Q: A proline near the start of a helix in gas vesicle protein G, from Streptomyces sp., lies against the aromatic rings of an 83-residue minibinder.

The target sequence is: MGLLGELLLLPAAPLRGTAWVLRQVVAEAERQYYDPAAVQRELARLNELLEAGEIDEEEFDRREDELLDRLEKGPRQS

The starting binder is: SLERELRALERRIDDLFGIVQNLYRQRNAAAEELAAVPPGSEAARALRARIASLEDQILDVIAQIRETVRARREVTKAIRANQ

In silico complex, binder last:
Amino acid sequence: MGLLGELLLLPAAPLRGTAWVLRQVVAEAERQYYDPAAVQRELARLNELLEAGEIDEEEFDRREDELLDRLEKGPRQS
Amino acid sequence: SLERELRALERRIDDLFGIVQNLYRQRNAAAEELAAVPPGSEAARALRARIASLEDQILDVIAQIRETVRARREVTKAIRANQ
């Protein structure tokens, strides 16, 4: 039960620090995902794909609705 | 003309996104202030009320974006039908 047993008894502080870092990364990713400027840039990209013929109007409308849904959900994220 | 109408709708969408972006910045700043004040304080209650008001304004502007997007879709369809 030498060093391996002692490793299992290590304090939880490093795990709490890791959880805190993960929460900060998740919070930042959510802020970027729901950022209105990001939604607007994605809409502009969708318009370019439509004009280039890479997606059709049905696909464009579907993706546009998804982006507007994302924008609407953003106020409820912290 | 339909083309002029389309450009006006596109400009309005851009303007509305600018308004939403500003409201989000204000809401996020209020949320940061809320985290820095004592829970249950009068300052915390005022900040929660401000956040709720900003979120209502954001949702209202988003509803305007949806309406303007739908109008743009109709104008785009009309332009293509006339070509």

How do they fit together?

A: That proline is target Pro36, covered by Phe17, Val20, Gln21 and Tyr24 of the binder's first helix. The binder's second helix lays hydrophobic side chains along target Leu68, Leu71 and Pro75, and pairs arginines with an acidic stretch. The structures, and whether each mutation helps or hurts binding, are computed predictions that no measurement has confirmed. Each trial is compared with the parent, the best design so far.

Q: What comes of tyrosine in place of the binder's Asp14, with histidine in place of Val69?

A: The pair is predicted to be damaging. In the parent, Asp14 hydrogen-bonds to target Gln40, and Val69 rests on target Glu64 and Leu68. The variant cannot be placed reliably, so its contacts offer no explanation.

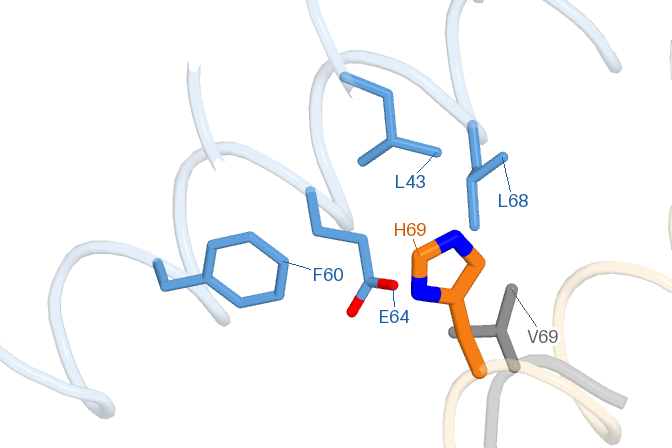
Histidine in place of binder Val69 near target Glu64 and Leu68, with the old side chain gray, the new one orange and target residues blue. Dashes in these pictures mark polar contacts in a single prediction; the text goes by what most predictions agree on, which may be fewer bonds.

Q: And glutamine in place of Arg27, with valine in place of Arg72?

A: This too is predicted to be damaging. Binder Arg27 only grazes the target, whereas Arg72 forms a salt bridge with target Glu64. Losing that charge may matter, but the variant's position is uncertain and neither mutation is isolated.

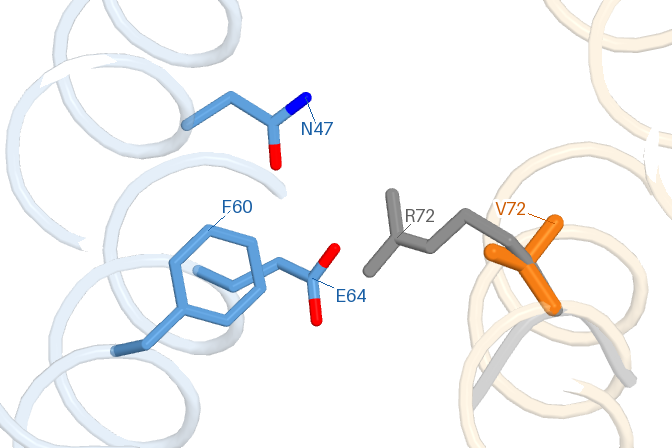
Valine in place of binder Arg72, with target Asn47, Phe60 and Glu64.

Q: What about serine in place of Asp56 and arginine in place of Lys77, both on the second helix?

A: They are predicted to be tolerated, without gain, so the parent stays. Binder position 56 has no lasting contact either way, and Arg77 gives up the lysine's contact with target Glu57. Gains and losses elsewhere may cancel.

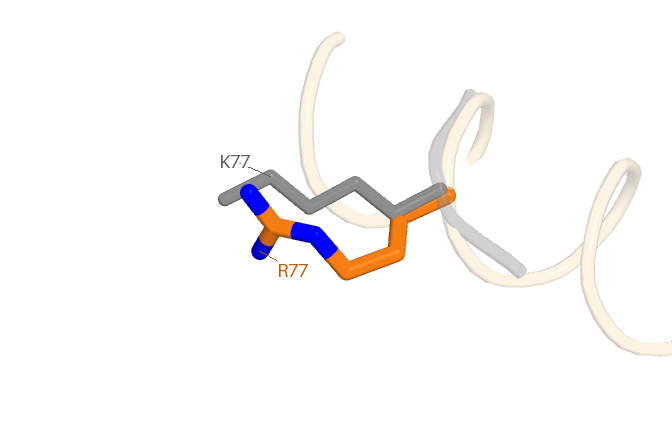
Arginine in place of binder Lys77, with the old binder laid onto the new pose.

Q: How about tyrosine in place of both Ile65 and Arg72?

A: That is predicted to be damaging. Binder Tyr65 settles against target Leu68, which isoleucine only brushes, but Tyr72 loses the salt bridge to target Glu64. The binder also shifts, and its Phe17 leaves target Pro36 and Val39.

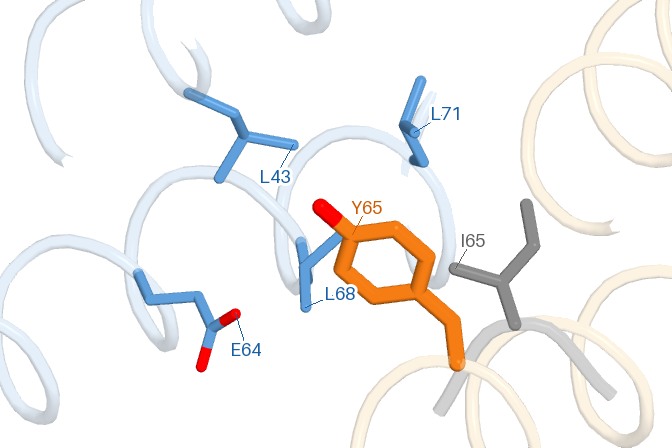
Tyrosine in place of binder Ile65, with target Leu43, Glu64, Leu68 and Leu71.

Q: And tyrosine in place of Arg72 alone?

A: By itself it is also predicted to be damaging. The bridge to target Glu64 gives way to a faint touch on target Asn47, and binder Arg66, Val69 and Arg73 lose contacts too. A neutral ring probably suits this acidic surface less than a flexible, positive side chain.

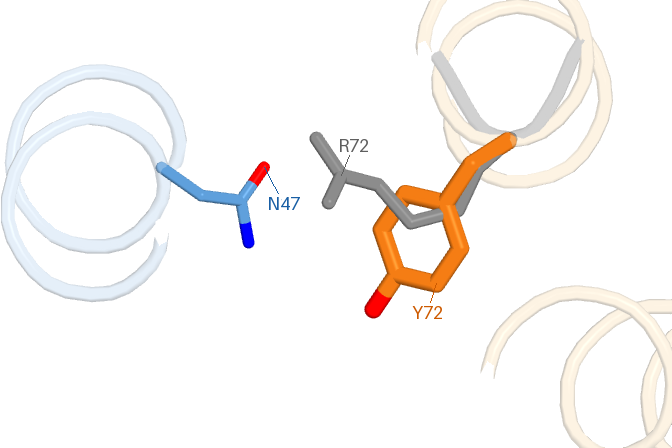
Tyrosine in place of binder Arg72 near target Asn47, with the old binder laid onto the new pose.

Q: What does serine in place of Arg80 do?

A: It is predicted to be tolerated, though it is not kept. The salt bridge to target Glu57 disappears, as does that between binder Arg72 and target Glu64. New bridges, from binder Glu55 to target Arg76 and binder Arg66 to target Asp65, may compensate.

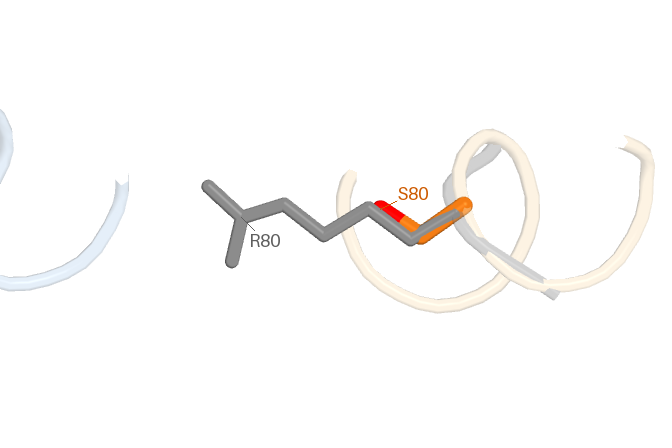
Serine in place of binder Arg80, with the old binder laid onto the new pose.

Q: What of aspartate in place of Glu32, with arginine in place of Lys77?

A: This pair is predicted to be advantageous, and both mutations enter the parent. On the first helix, Glu32 has no stable partner, but the shorter Asp32 forms a salt bridge with target Arg31. Binder Arg77 again holds no steady contact. The new bridge is the likelier cause, although no trial isolates it.

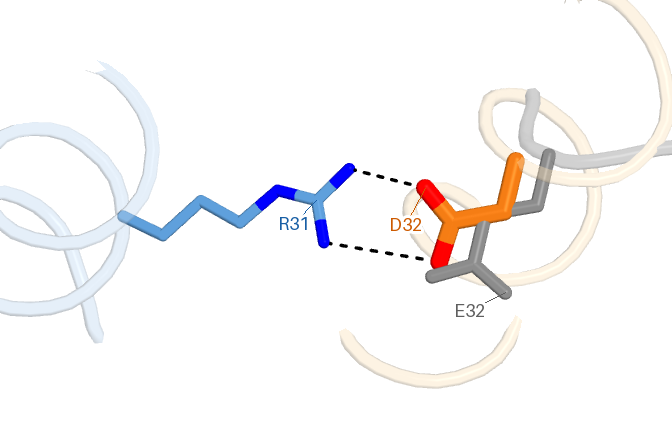
Aspartate in place of binder Glu32, with target Arg31.

Q: How does histidine in place of Tyr24 fare?

A: It is predicted to be advantageous and is carried forward. Tyrosine touches target Pro36, Gly74 and Pro75 and hydrogen-bonds to the backbone of target Leu71. The smaller histidine keeps only Pro36, while binder Gln21 gains contact with target Ala37. These contacts do not readily explain the improvement.

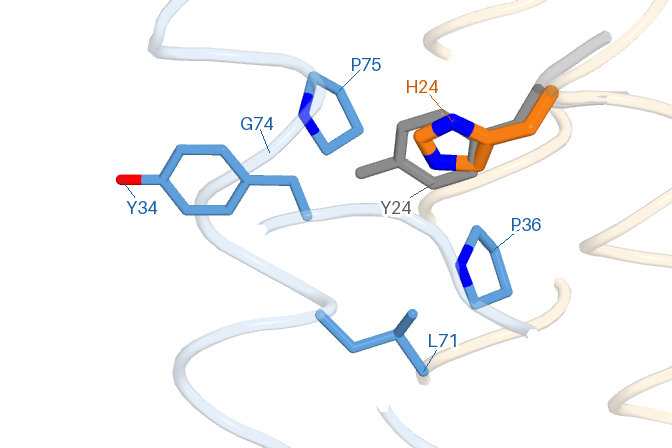
Histidine in place of binder Tyr24, with target Tyr34, Pro36, Leu71, Gly74 and Pro75.

Q: And methionine in place of Ile58, on the second helix?

A: Also predicted to be advantageous, it joins the parent. Both side chains lie against target Pro75, but the flexible, unbranched methionine may fit the ring better. Binder Glu55 gains a hydrogen bond to target Ser78, binder Leu59 trades target Glu72 for Arg76, and binder His24 reaches target Asp35.

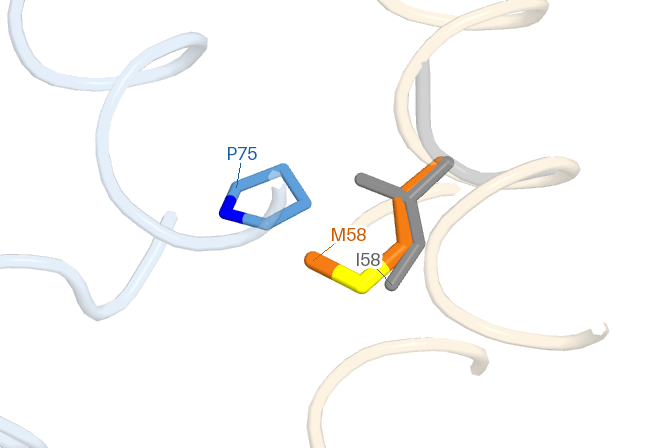
Methionine in place of binder Ile58, with target Pro75.

Q: What happens with tyrosine in place of His24 and valine in place of Asn28?

A: The combination is predicted to be tolerated, leaving the parent unchanged. Tyrosine keeps histidine's contacts with target Asp35 and Pro36, and adds packing and a backbone hydrogen bond at target Arg31. Binder residue 28 touches Arg31 either way. The extra contacts bring no evident benefit.

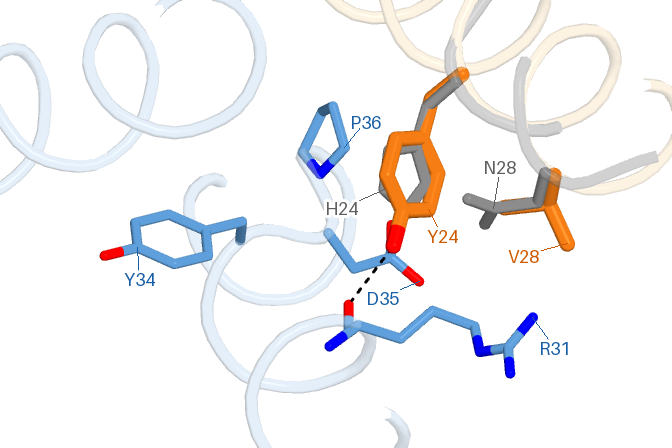
Tyrosine in place of binder His24 and valine in place of Asn28, with target Arg31, Tyr34, Asp35 and Pro36.

Q: And threonine in place of Gln21, with phenylalanine in place of His24?

A: Together they are predicted to be slightly advantageous, and both are kept. Thr21 loses glutamine's hydrogen bond to target Gln40 and only skims target Pro36 and Ala37. Phe24 extends beyond target Asp35 and Pro36 to Arg31 and Tyr34. Broader packing may just outweigh the loss, but the two effects are not separated.

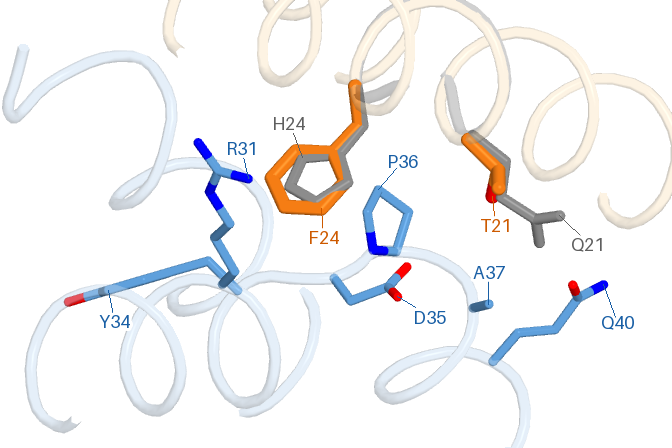
Phenylalanine in place of binder His24 and threonine in place of Gln21, with target Arg31, Tyr34, Pro36 and Gln40.

Q: What about valine in place of Asn28 on its own?

A: That is predicted to be tolerated, and the parent retains asparagine. Either residue leans on target Arg31, suggesting the amide is dispensable. Binder Asp32 loses its bridge to Arg31 and binder Glu55 its bond to target Ser78, perhaps offset by binder Arg27 no longer sitting near the like charge of Arg31.

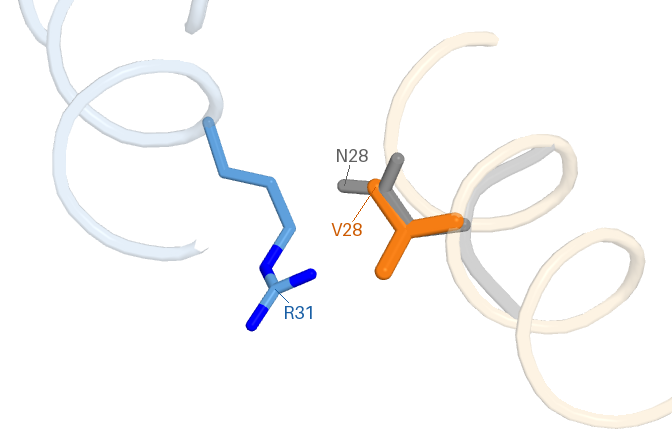
Valine in place of binder Asn28, with target Arg31.

Q: How do asparagine in place of Ile62 and lysine in place of Val69 compare?

A: They are predicted to be damaging and are dropped. Asn62 hydrogen-bonds to the backbone of target Leu71, but both it and binder Leu59 lose target Pro75. Lys69 keeps valine's contacts and adds a salt bridge to target Glu64. Polar groups pay to shed water beside leucines, and the new bonds may not repay that cost. Either mutation could be responsible.

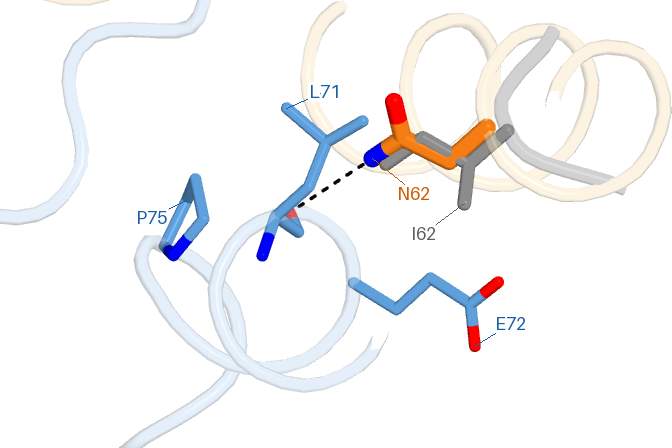
Asparagine in place of binder Ile62, with target Leu71, Glu72 and Pro75.

Q: What does serine in place of Asp14 do?

A: It is predicted to be tolerated, but is not adopted. The hydrogen bond to target Gln40 fades to a glancing contact, which suggests that this bond contributes little.

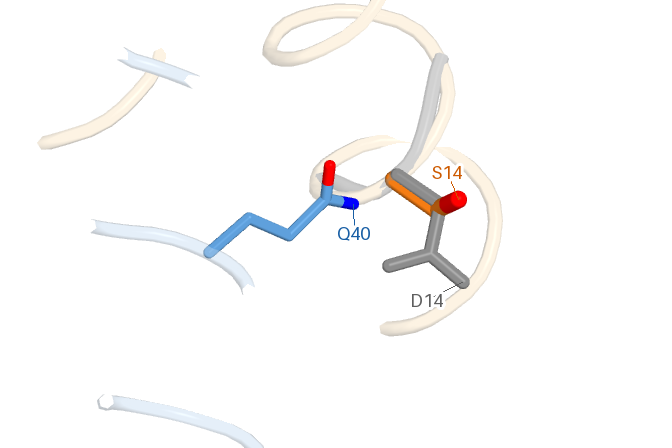
Serine in place of binder Asp14, with target Gln40.

Q: And tyrosine in place of Asp32?

A: This mutation is predicted to be tolerated as well, and aspartate stays. A hydrogen bond replaces the salt bridge to target Arg31, and binder Phe24 and Asn28 lose their hold on that arginine. New bridges from binder Arg25 to target Asp35 and binder Arg77 to target Asp61 may make up the difference.

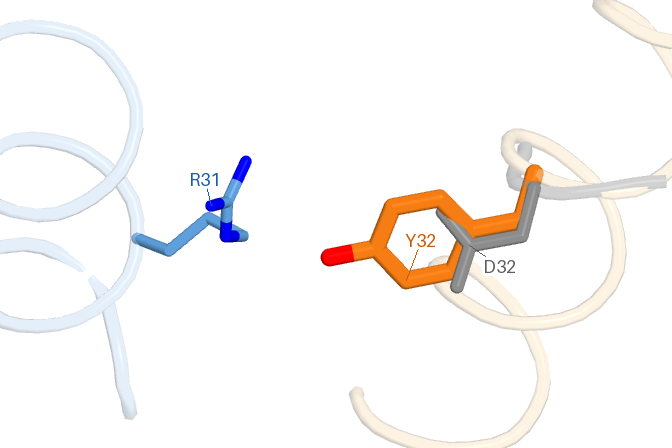
Tyrosine in place of binder Asp32, with target Arg31.

Q: Which design is best overall?

A: The one carrying Thr21, Phe24, Asp32, Met58 and Arg77. It is predicted to be far better than the start, and its interface is modelled with confidence.

Its sequence is: SLERELRALERRIDDLFGIVTNLFRQRNAAADELAAVPPGSEAARALRARIASLEDQMLDVIAQIRETVRARREVTRAIRANQ

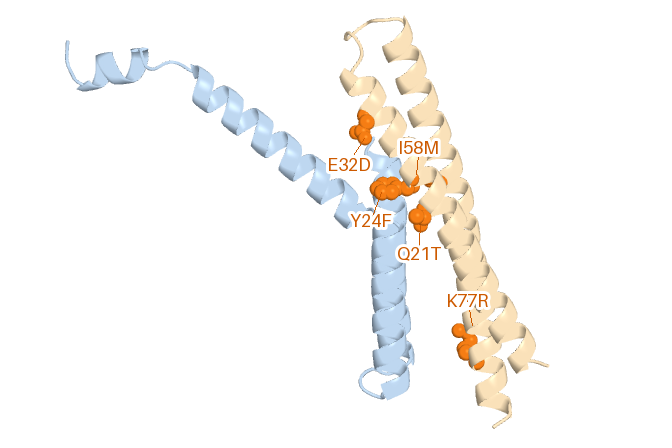
The whole final complex, with the target pale blue, the binder pale orange and side chains that differ from the start as orange spheres.

Q: What does this target want from a binder?

A: The predictions favor hydrophobic packing flanked by complementary charges. On the binder's first helix, that means Phe17 against target Pro36, Val39, Leu43 and Leu71, a ring such as phenylalanine or histidine at 24 over Pro36, and a side chain at 32 that pairs with target Arg31. On the second helix, they favor methionine at 58 against target Pro75, nonpolar residues at 62 and 69, and arginines at 66, 72 and 73 facing the acidic stretch, although of these arginines only Arg72 is varied, and Phe17 never is.

Binder positions 14, 28 and 80 appear more forgiving. The predictions argue against removing the charge at 72, or making 62 and 69 polar together, even when that adds a hydrogen bond and a salt bridge.